Designing a minibinder for a Desulfovibrio adenylyltransferase/cytidyltransferase family protein

Target sequence: MRIAMYPGTFDPLTNGHLSLIRRGCEVFDQIIVAVADNTPKRPLFSHEERVNMAREALKDEPRACVEPFSGLTVEYAAQRGAC

Starting minibinder: DSEFMEEIMEELKELLDAIENGEYTAEDVYDYLEENYGDEAEDVQYEADDIADNSDSLDEVLDALKEKYGEEKGKKYFKFYVIVTFVKMYFLVN

Predicted complex (target, then binder):
């Protein structure tokens, strides 16, 4: 099983992001779209809003899942990689 | 361009297969990419990422790189961008 994680702020997830994810799903069995809480800039949308928009955008892509996270990306990825 | 994109994704798949078979480490993969795509391509990756954030498709990213660097360099840098982006996604959790 080949798994990838695509971390980002996604404020919001764009069609450019979607194109990359959909192409990745041809090679990966799962892509975890990890939506960061932390951002150096004030986001347009709340963390919950960004997650919900990403899930709606990816509802027709069974190999992508959307997960919220906070803190350092590498620390979250280590937990998901171990899981 | 769908044929070009298919070639890129096939190369990515071969690279990931080699990693999973124990033929390459993460260091080996990044060394390979640097040898084949050069140091300047790293700066182009940040540029391509910015274009992608504002684009409706990967084709728009490819077209923007072709316009700036010419057809051959633009295609080379686009290929580097796609492969490195997915390799980073892979190594984050593997």
């Amino acid at each position: 099983m080949r798994i990838a994680m695509y971390p980002g702020t996604f404020d919001p997830l764009t069609n450019g992001h979607l194109s990359l994810i959909r192409r990745g799903c041809e090679v990966f069995d799962q892509i975890i779209v990890a939506v960061a809480d932390n951002t150096p800039k004030r986001p347009l949308f709340s963390h919950e809003e960004r997650v919900n928009m990403a899930r709606e955008a990816l509802k027709d892509e069974p190999r992508a899942c959307v997960e919220p996270f906070s803190g350092l990306t590498v620390e979250y990825a280590a937990q998901r990689g171990a899981c | 361009d769908s044929e070009f994109m298919e070639e890129i994704m096939e190369e990515l798949k071969e690279l990931l297969d080699a990693i999973e078979n124990g033929e390459y480490t993460a260091e080996d993969v990044y060394d390979y990419l640097e040898e084949n795509y050069g140091d300047e391509a790293e700066d182009v990756q940040y540029e391509a990422d910015d274009i992608a954030d504002n684009s409706d498709s990967l084709d728009e990213v490819l077209d923007a790189l072709k316009e700036k660097y010419g057809e051959e360099k633009g295609k080379k840098y686009f290929k580097f961008y796609v492969i490195v982006t997915f390799v980073k996604m892979y190594f984050l959790v593997n």

All structures and effects described here come from comparing computer predictions, and none is measured.

1. Q: What does K13E do to the starting design, our first parent sequence? A: Predicted binding is unchanged. Lys13, in the binder's first helix, only grazes target Arg2 and Val27, while Glu13 rests against Val27. Reversing the charge brings no salt bridge with Arg2, and the parent stays.

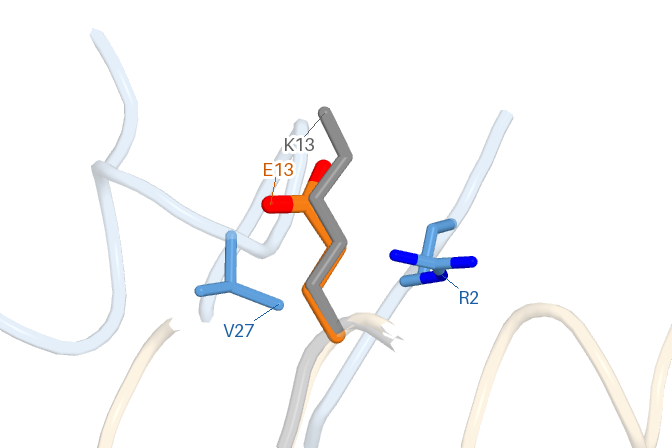
K13E beside target Arg2 and Val27, with the old side chain gray, the new one orange and target residues blue. Dashes in these pictures mark polar contacts in a single prediction; the text counts only contacts that most of the models share.

2. Q: How does D56N+V87I fare? A: Predicted affinity holds steady, so neither replacement is kept. Binder loop residue 56 brushes target Asn15, Gly16 and Ser19 whether charged or neutral. Residue 87, in the binder's fifth helix, has no lasting target contact as valine or isoleucine.

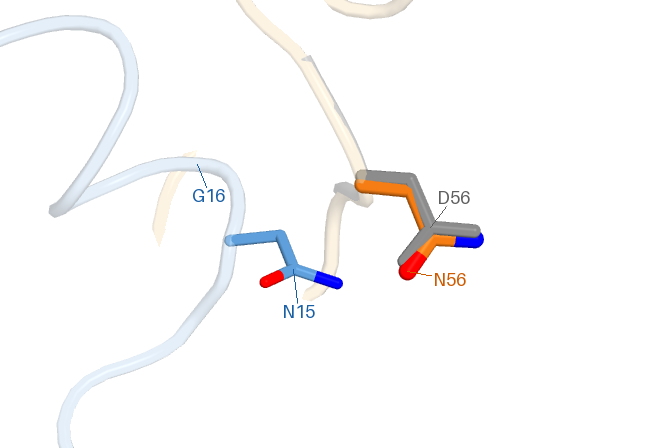
D56N with target Asn15 and Gly16.

3. Q: What is the effect of Y90K? A: Predicted binding is reduced, and the parent keeps its tyrosine. In the binder's fifth helix, Tyr90 lies against target Arg2 and Phe28, whereas Lys90 retains only Phe28. An aromatic ring probably suits both neighbours, while lysine brings a positive charge toward an arginine. Elsewhere, binder Val93 loses target Ala77, and new packing by binder Leu16 and Glu20 does not compensate.

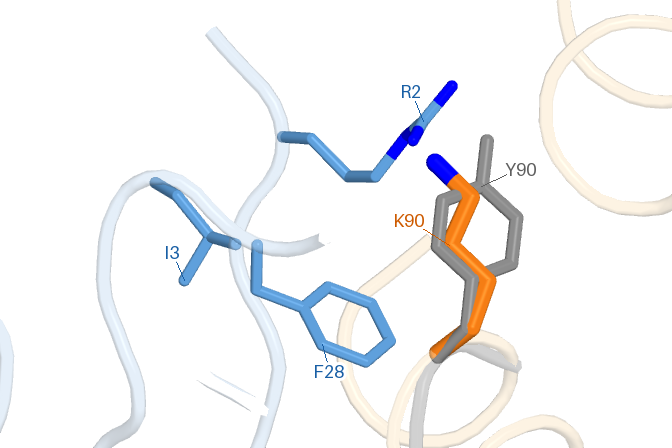
Y90K with target Arg2, Ile3 and Phe28.

4. Q: What happens with S55A+V93A? A: The predicted effect is neutral, and the pair is set aside. Binder loop residue 55 hydrogen-bonds to target Gly16 backbone to backbone, which alanine does as readily as serine. Near the binder's C-terminus, the smaller Ala93 still meets target Ile3, Ala4 and Met5 but no longer reaches Ala77. Binder Met89 gains contact with target Ala4.

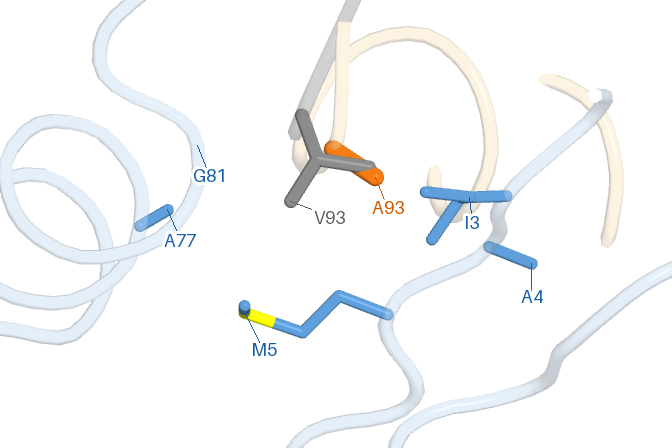
V93A with target Ile3, Ala4, Met5 and Ala77.

5. Q: What about S55A+K79S? A: Predicted affinity increases, and both replacements enter the parent sequence. Binder Ala55 preserves the backbone bond to target Gly16. Residue 79, in the binder's fifth helix, makes no steady target contact before or after. The contacts do not explain the gain, and since neither replacement is tested alone, neither can take the credit.

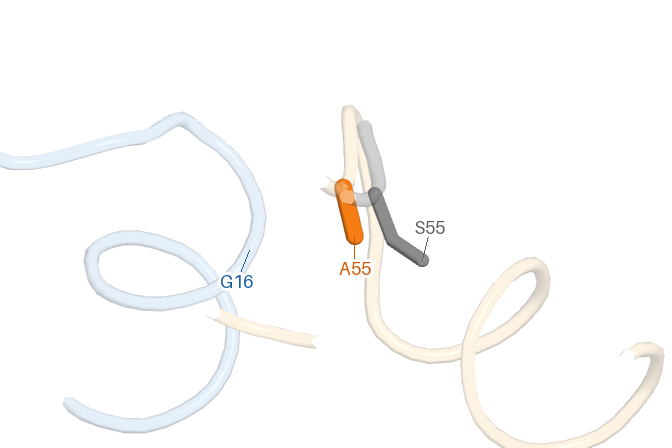
S55A with target Gly16.

6. Q: How does K13E behave in this parent? A: Predicted binding is unchanged, so Lys13 stays. Here the binder's lysine packs against target Val27, while glutamate only skims target Arg2. Binder Met9 also loses Val27, suggesting that these particular contacts contribute little.

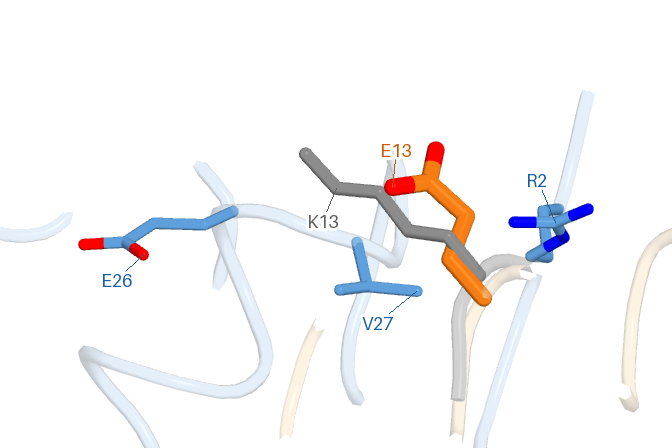
K13E with target Arg2, Glu26 and Val27.

7. Q: What follows from L16E+D53K? A: Predicted affinity decreases sharply, and the pair is dropped. In the parent, Leu16 of the first helix packs against target Arg2 and Phe28, and Asp53 of the third helix hydrogen-bonds to target His17. The variant cannot be placed reliably on the target, so its contacts are unknown. A charge beside the Phe28 ring could be costly, but the charge reversal at binder position 53 may also contribute.

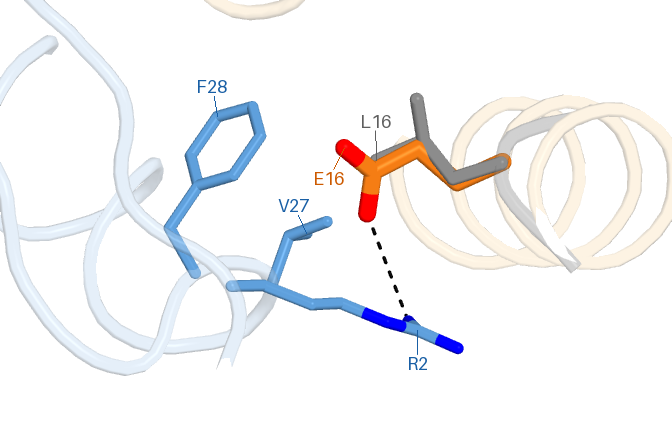
L16E with target Arg2, Val27 and Phe28.

8. Q: How does D53Y+S57L compare with the parent? A: The predicted effect is negative, and neither replacement is retained. Binder Tyr53 loses aspartate's hydrogen bond to target His17 and finds no steady partner. In the binder's loop, Ser57 lightly touches target Asn15, Gly16 and Ser19, while Leu57 grazes only Ser19. Both side chains grow without adding packing, and either could be responsible.

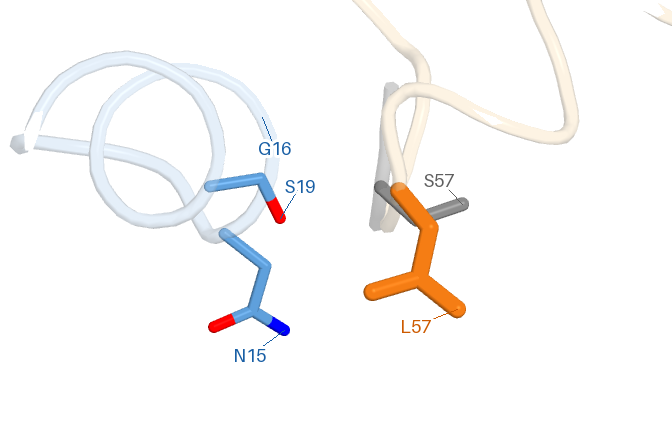
S57L with target Asn15, Gly16 and Ser19.

9. Q: What does D53T do by itself? A: Predicted affinity stays level, and Asp53 remains. Binder Thr53 gives up the hydrogen bond to target His17 and makes only glancing contact with it and target Thr14. That bond therefore seems dispensable when a small polar residue fills the position, so its loss alone is unlikely to explain trials 7 and 8.

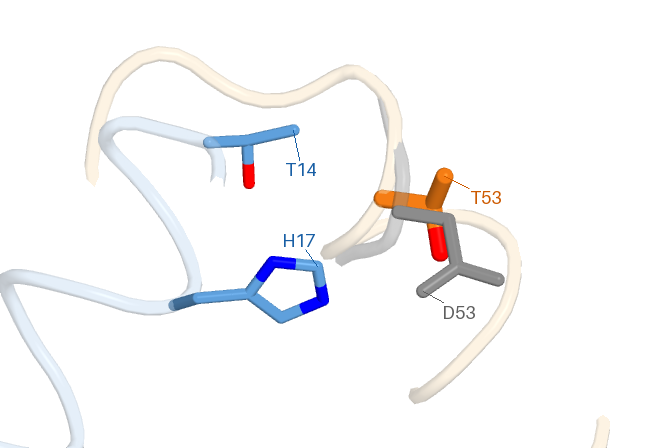
D53T with target Thr14 and His17.

10. Q: What is the result of L16E+L58A? A: Predicted binding is greatly reduced, so the parent stands. Binder Leu16 normally covers target Arg2 and Phe28, while Leu58, in the binder's fourth helix, sits against target Ser19 and Leu20. With both replaced, no dependable bound arrangement emerges. L16E is common to this trial and trial 7, which makes it a suspect, but it is never isolated.

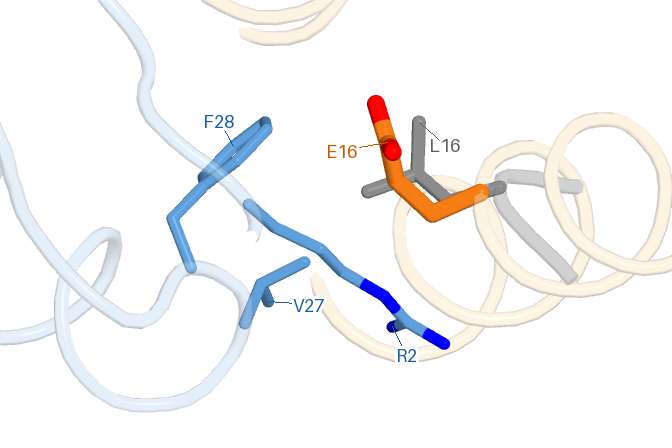
L16E with target Arg2, Val27 and Phe28.

11. Q: What comes of S57G? A: The predicted effect is negligible, and serine stays. Binder Gly57 has the same faint contacts with target Asn15, Gly16 and Ser19, so the serine side chain seems to add little. Binder Leu92 also loses target Thr73 and Val74 without an evident penalty.

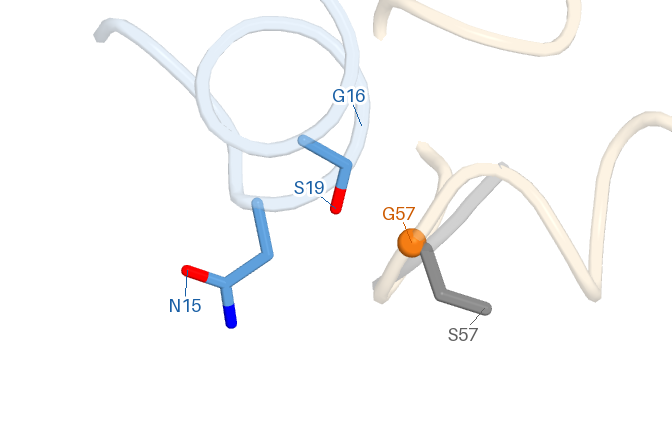
S57G with target Asn15, Gly16 and Ser19.

12. Q: How does L58F perform? A: This replacement is expected to reduce affinity and is not kept. Binder Phe58 retains leucine's packing on target Ser19 and Leu20 and also reaches target Arg23. The contacts alone do not account for the decline, though a large, rigid ring may fit against this target helix less comfortably than leucine.

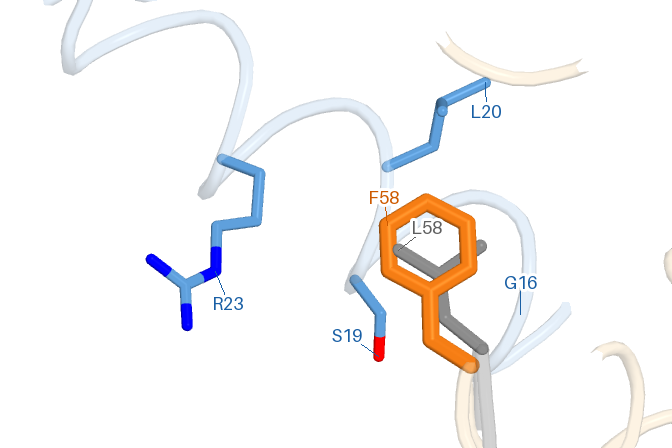
L58F with target Ser19, Leu20 and Arg23.

13. Q: And L58D? A: Predicted affinity decreases, leaving Leu58 in place. Binder Asp58 loses target Leu20 and only brushes target Gly16 and Ser19. A short, charged side chain is a poor partner for a hydrophobic one. Together with trial 12, this suggests that the position depends on both nonpolar character and shape.

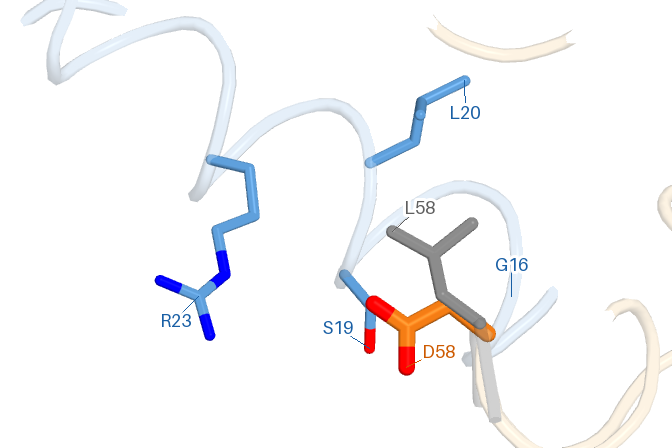
L58D with target Gly16, Ser19 and Leu20.

14. Q: What does K13R+D56E bring? A: Predicted binding is unchanged, as is the parent. Binder Arg13 trades lysine's packing on target Val27 for slight contact with target Arg2, Glu26 and Val27, forming no salt bridge. Binder Glu56, like aspartate, just reaches target Asn15 and Gly16. Both replacements conserve charge at apparently peripheral positions.

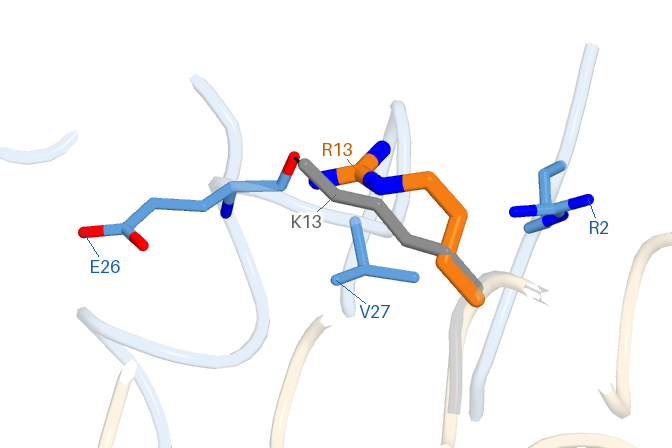
K13R with target Arg2, Glu26 and Val27.

15. Q: What happens with M5P? A: Predicted affinity is much the same, and the replacement is not adopted. Binder Met5, early in the first helix, packs against target Arg23, while Pro5 has no lasting target contact. Binder Phe4 and Phe86 now meet Arg23, which may offset the loss. Proline also tends to disturb a helix less near its start.

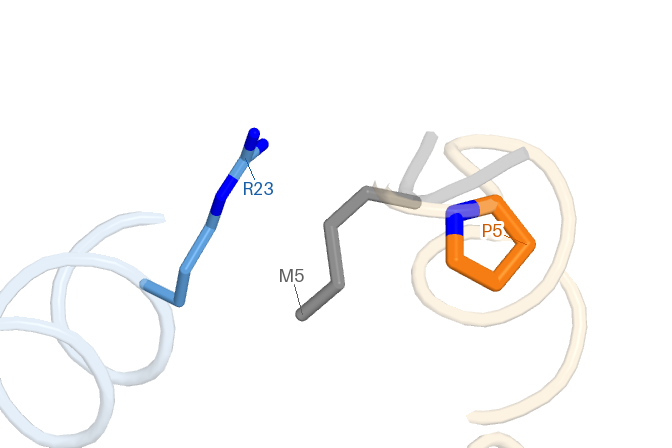
M5P with target Arg23.

16. Q: What is the effect of A52L? A: Predicted binding is improved, and Leu52 joins the parent sequence. Ala52, in the binder's third helix, hydrogen-bonds through its backbone to target Thr14. Leucine keeps that bond and adds packing against target Gly16, His17 and Leu20, while binder Leu58 gains a backbone hydrogen bond to target Ser19. The longer nonpolar side chain probably fills space that alanine leaves open, burying more of the target helix.

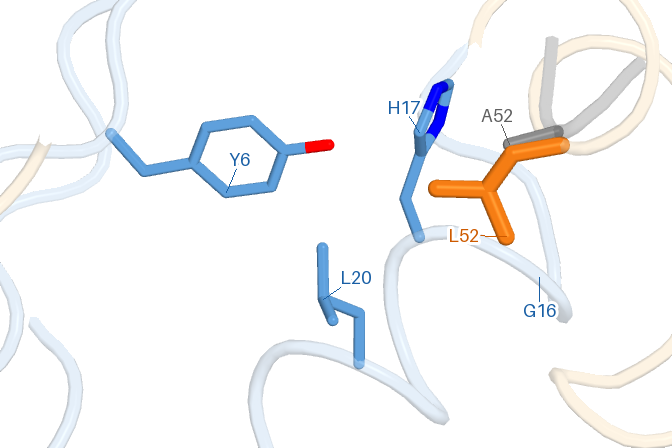
A52L with target Tyr6, Gly16, His17 and Leu20.

17. Q: How does E20Q turn out? A: The predicted effect is neutral, so Glu20 is retained. This residue in the binder's first helix forms a salt bridge with target Arg2, whereas Gln20 hydrogen-bonds to the arginine and packs against it. Binder Leu16 also gains target Val27, and binder Phe86 gains target Arg23. A neutral polar partner seems sufficient here, perhaps because binder Asp17 also pairs with Arg2.

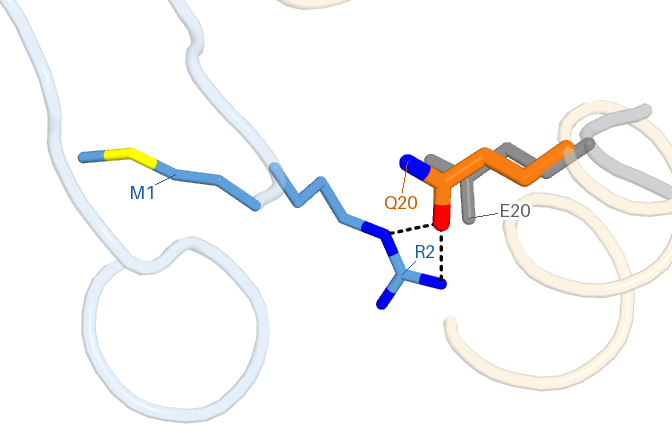
E20Q with target Met1 and Arg2.

The best design is the one from trial 16, carrying A52L+S55A+K79S. Its predicted binding is far better than that of the starting design, and its interface is modelled with confidence.

Final minibinder: DSEFMEEIMEELKELLDAIENGEYTAEDVYDYLEENYGDEAEDVQYEADDILDNADSLDEVLDALKEKYGEEKGKKYFSFYVIVTFVKMYFLVN

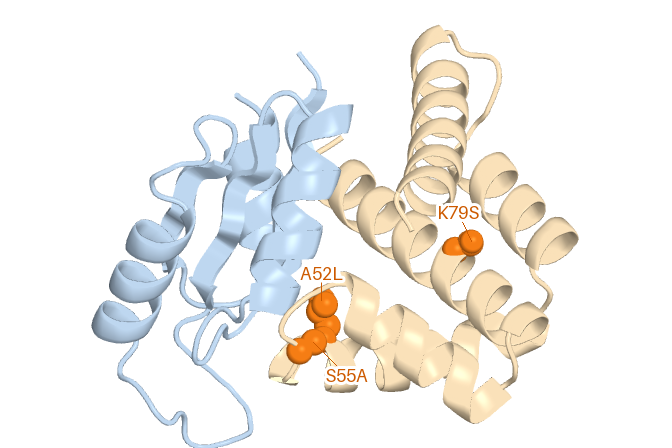
The final complex, with the target pale blue, the binder pale orange and side chains that differ from the start as orange spheres.

What does this target want from a binder? The predictions favor well-fitted nonpolar side chains along the target helix that carries Gly16 to Leu20, with leucine at binder positions 52 and 58. They also favor aromatic Tyr90 against target Arg2 and Phe28. Binder Leu16 shares that patch and appears worth preserving, although it is only replaced in combination. Target Arg2 takes salt bridges from binder Asp17 and Glu20, with glutamine tolerated at 20.

In the modelled complex, binder Phe86 covers target Leu20, Gly24 and Phe28. Binder Met89, Leu92 and Val93 pack around the target strand from Ile3 to Pro7, with hydrogen bonds from binder Met89 and Asn94 to its backbone. Of these, only Val93 is varied, so their roles rest mainly on the structure. Binder Ala55 and Ser79 are favored as a pair, while positions 5, 13 and 56 accept the alternatives tried, and small residues serve at 53 and 57.

The predictions argue against lysine at binder position 90, against aspartate or phenylalanine at 58, and against the bulky pair D53Y+S57L. They weigh most heavily against L16E combined with either D53K or L58A.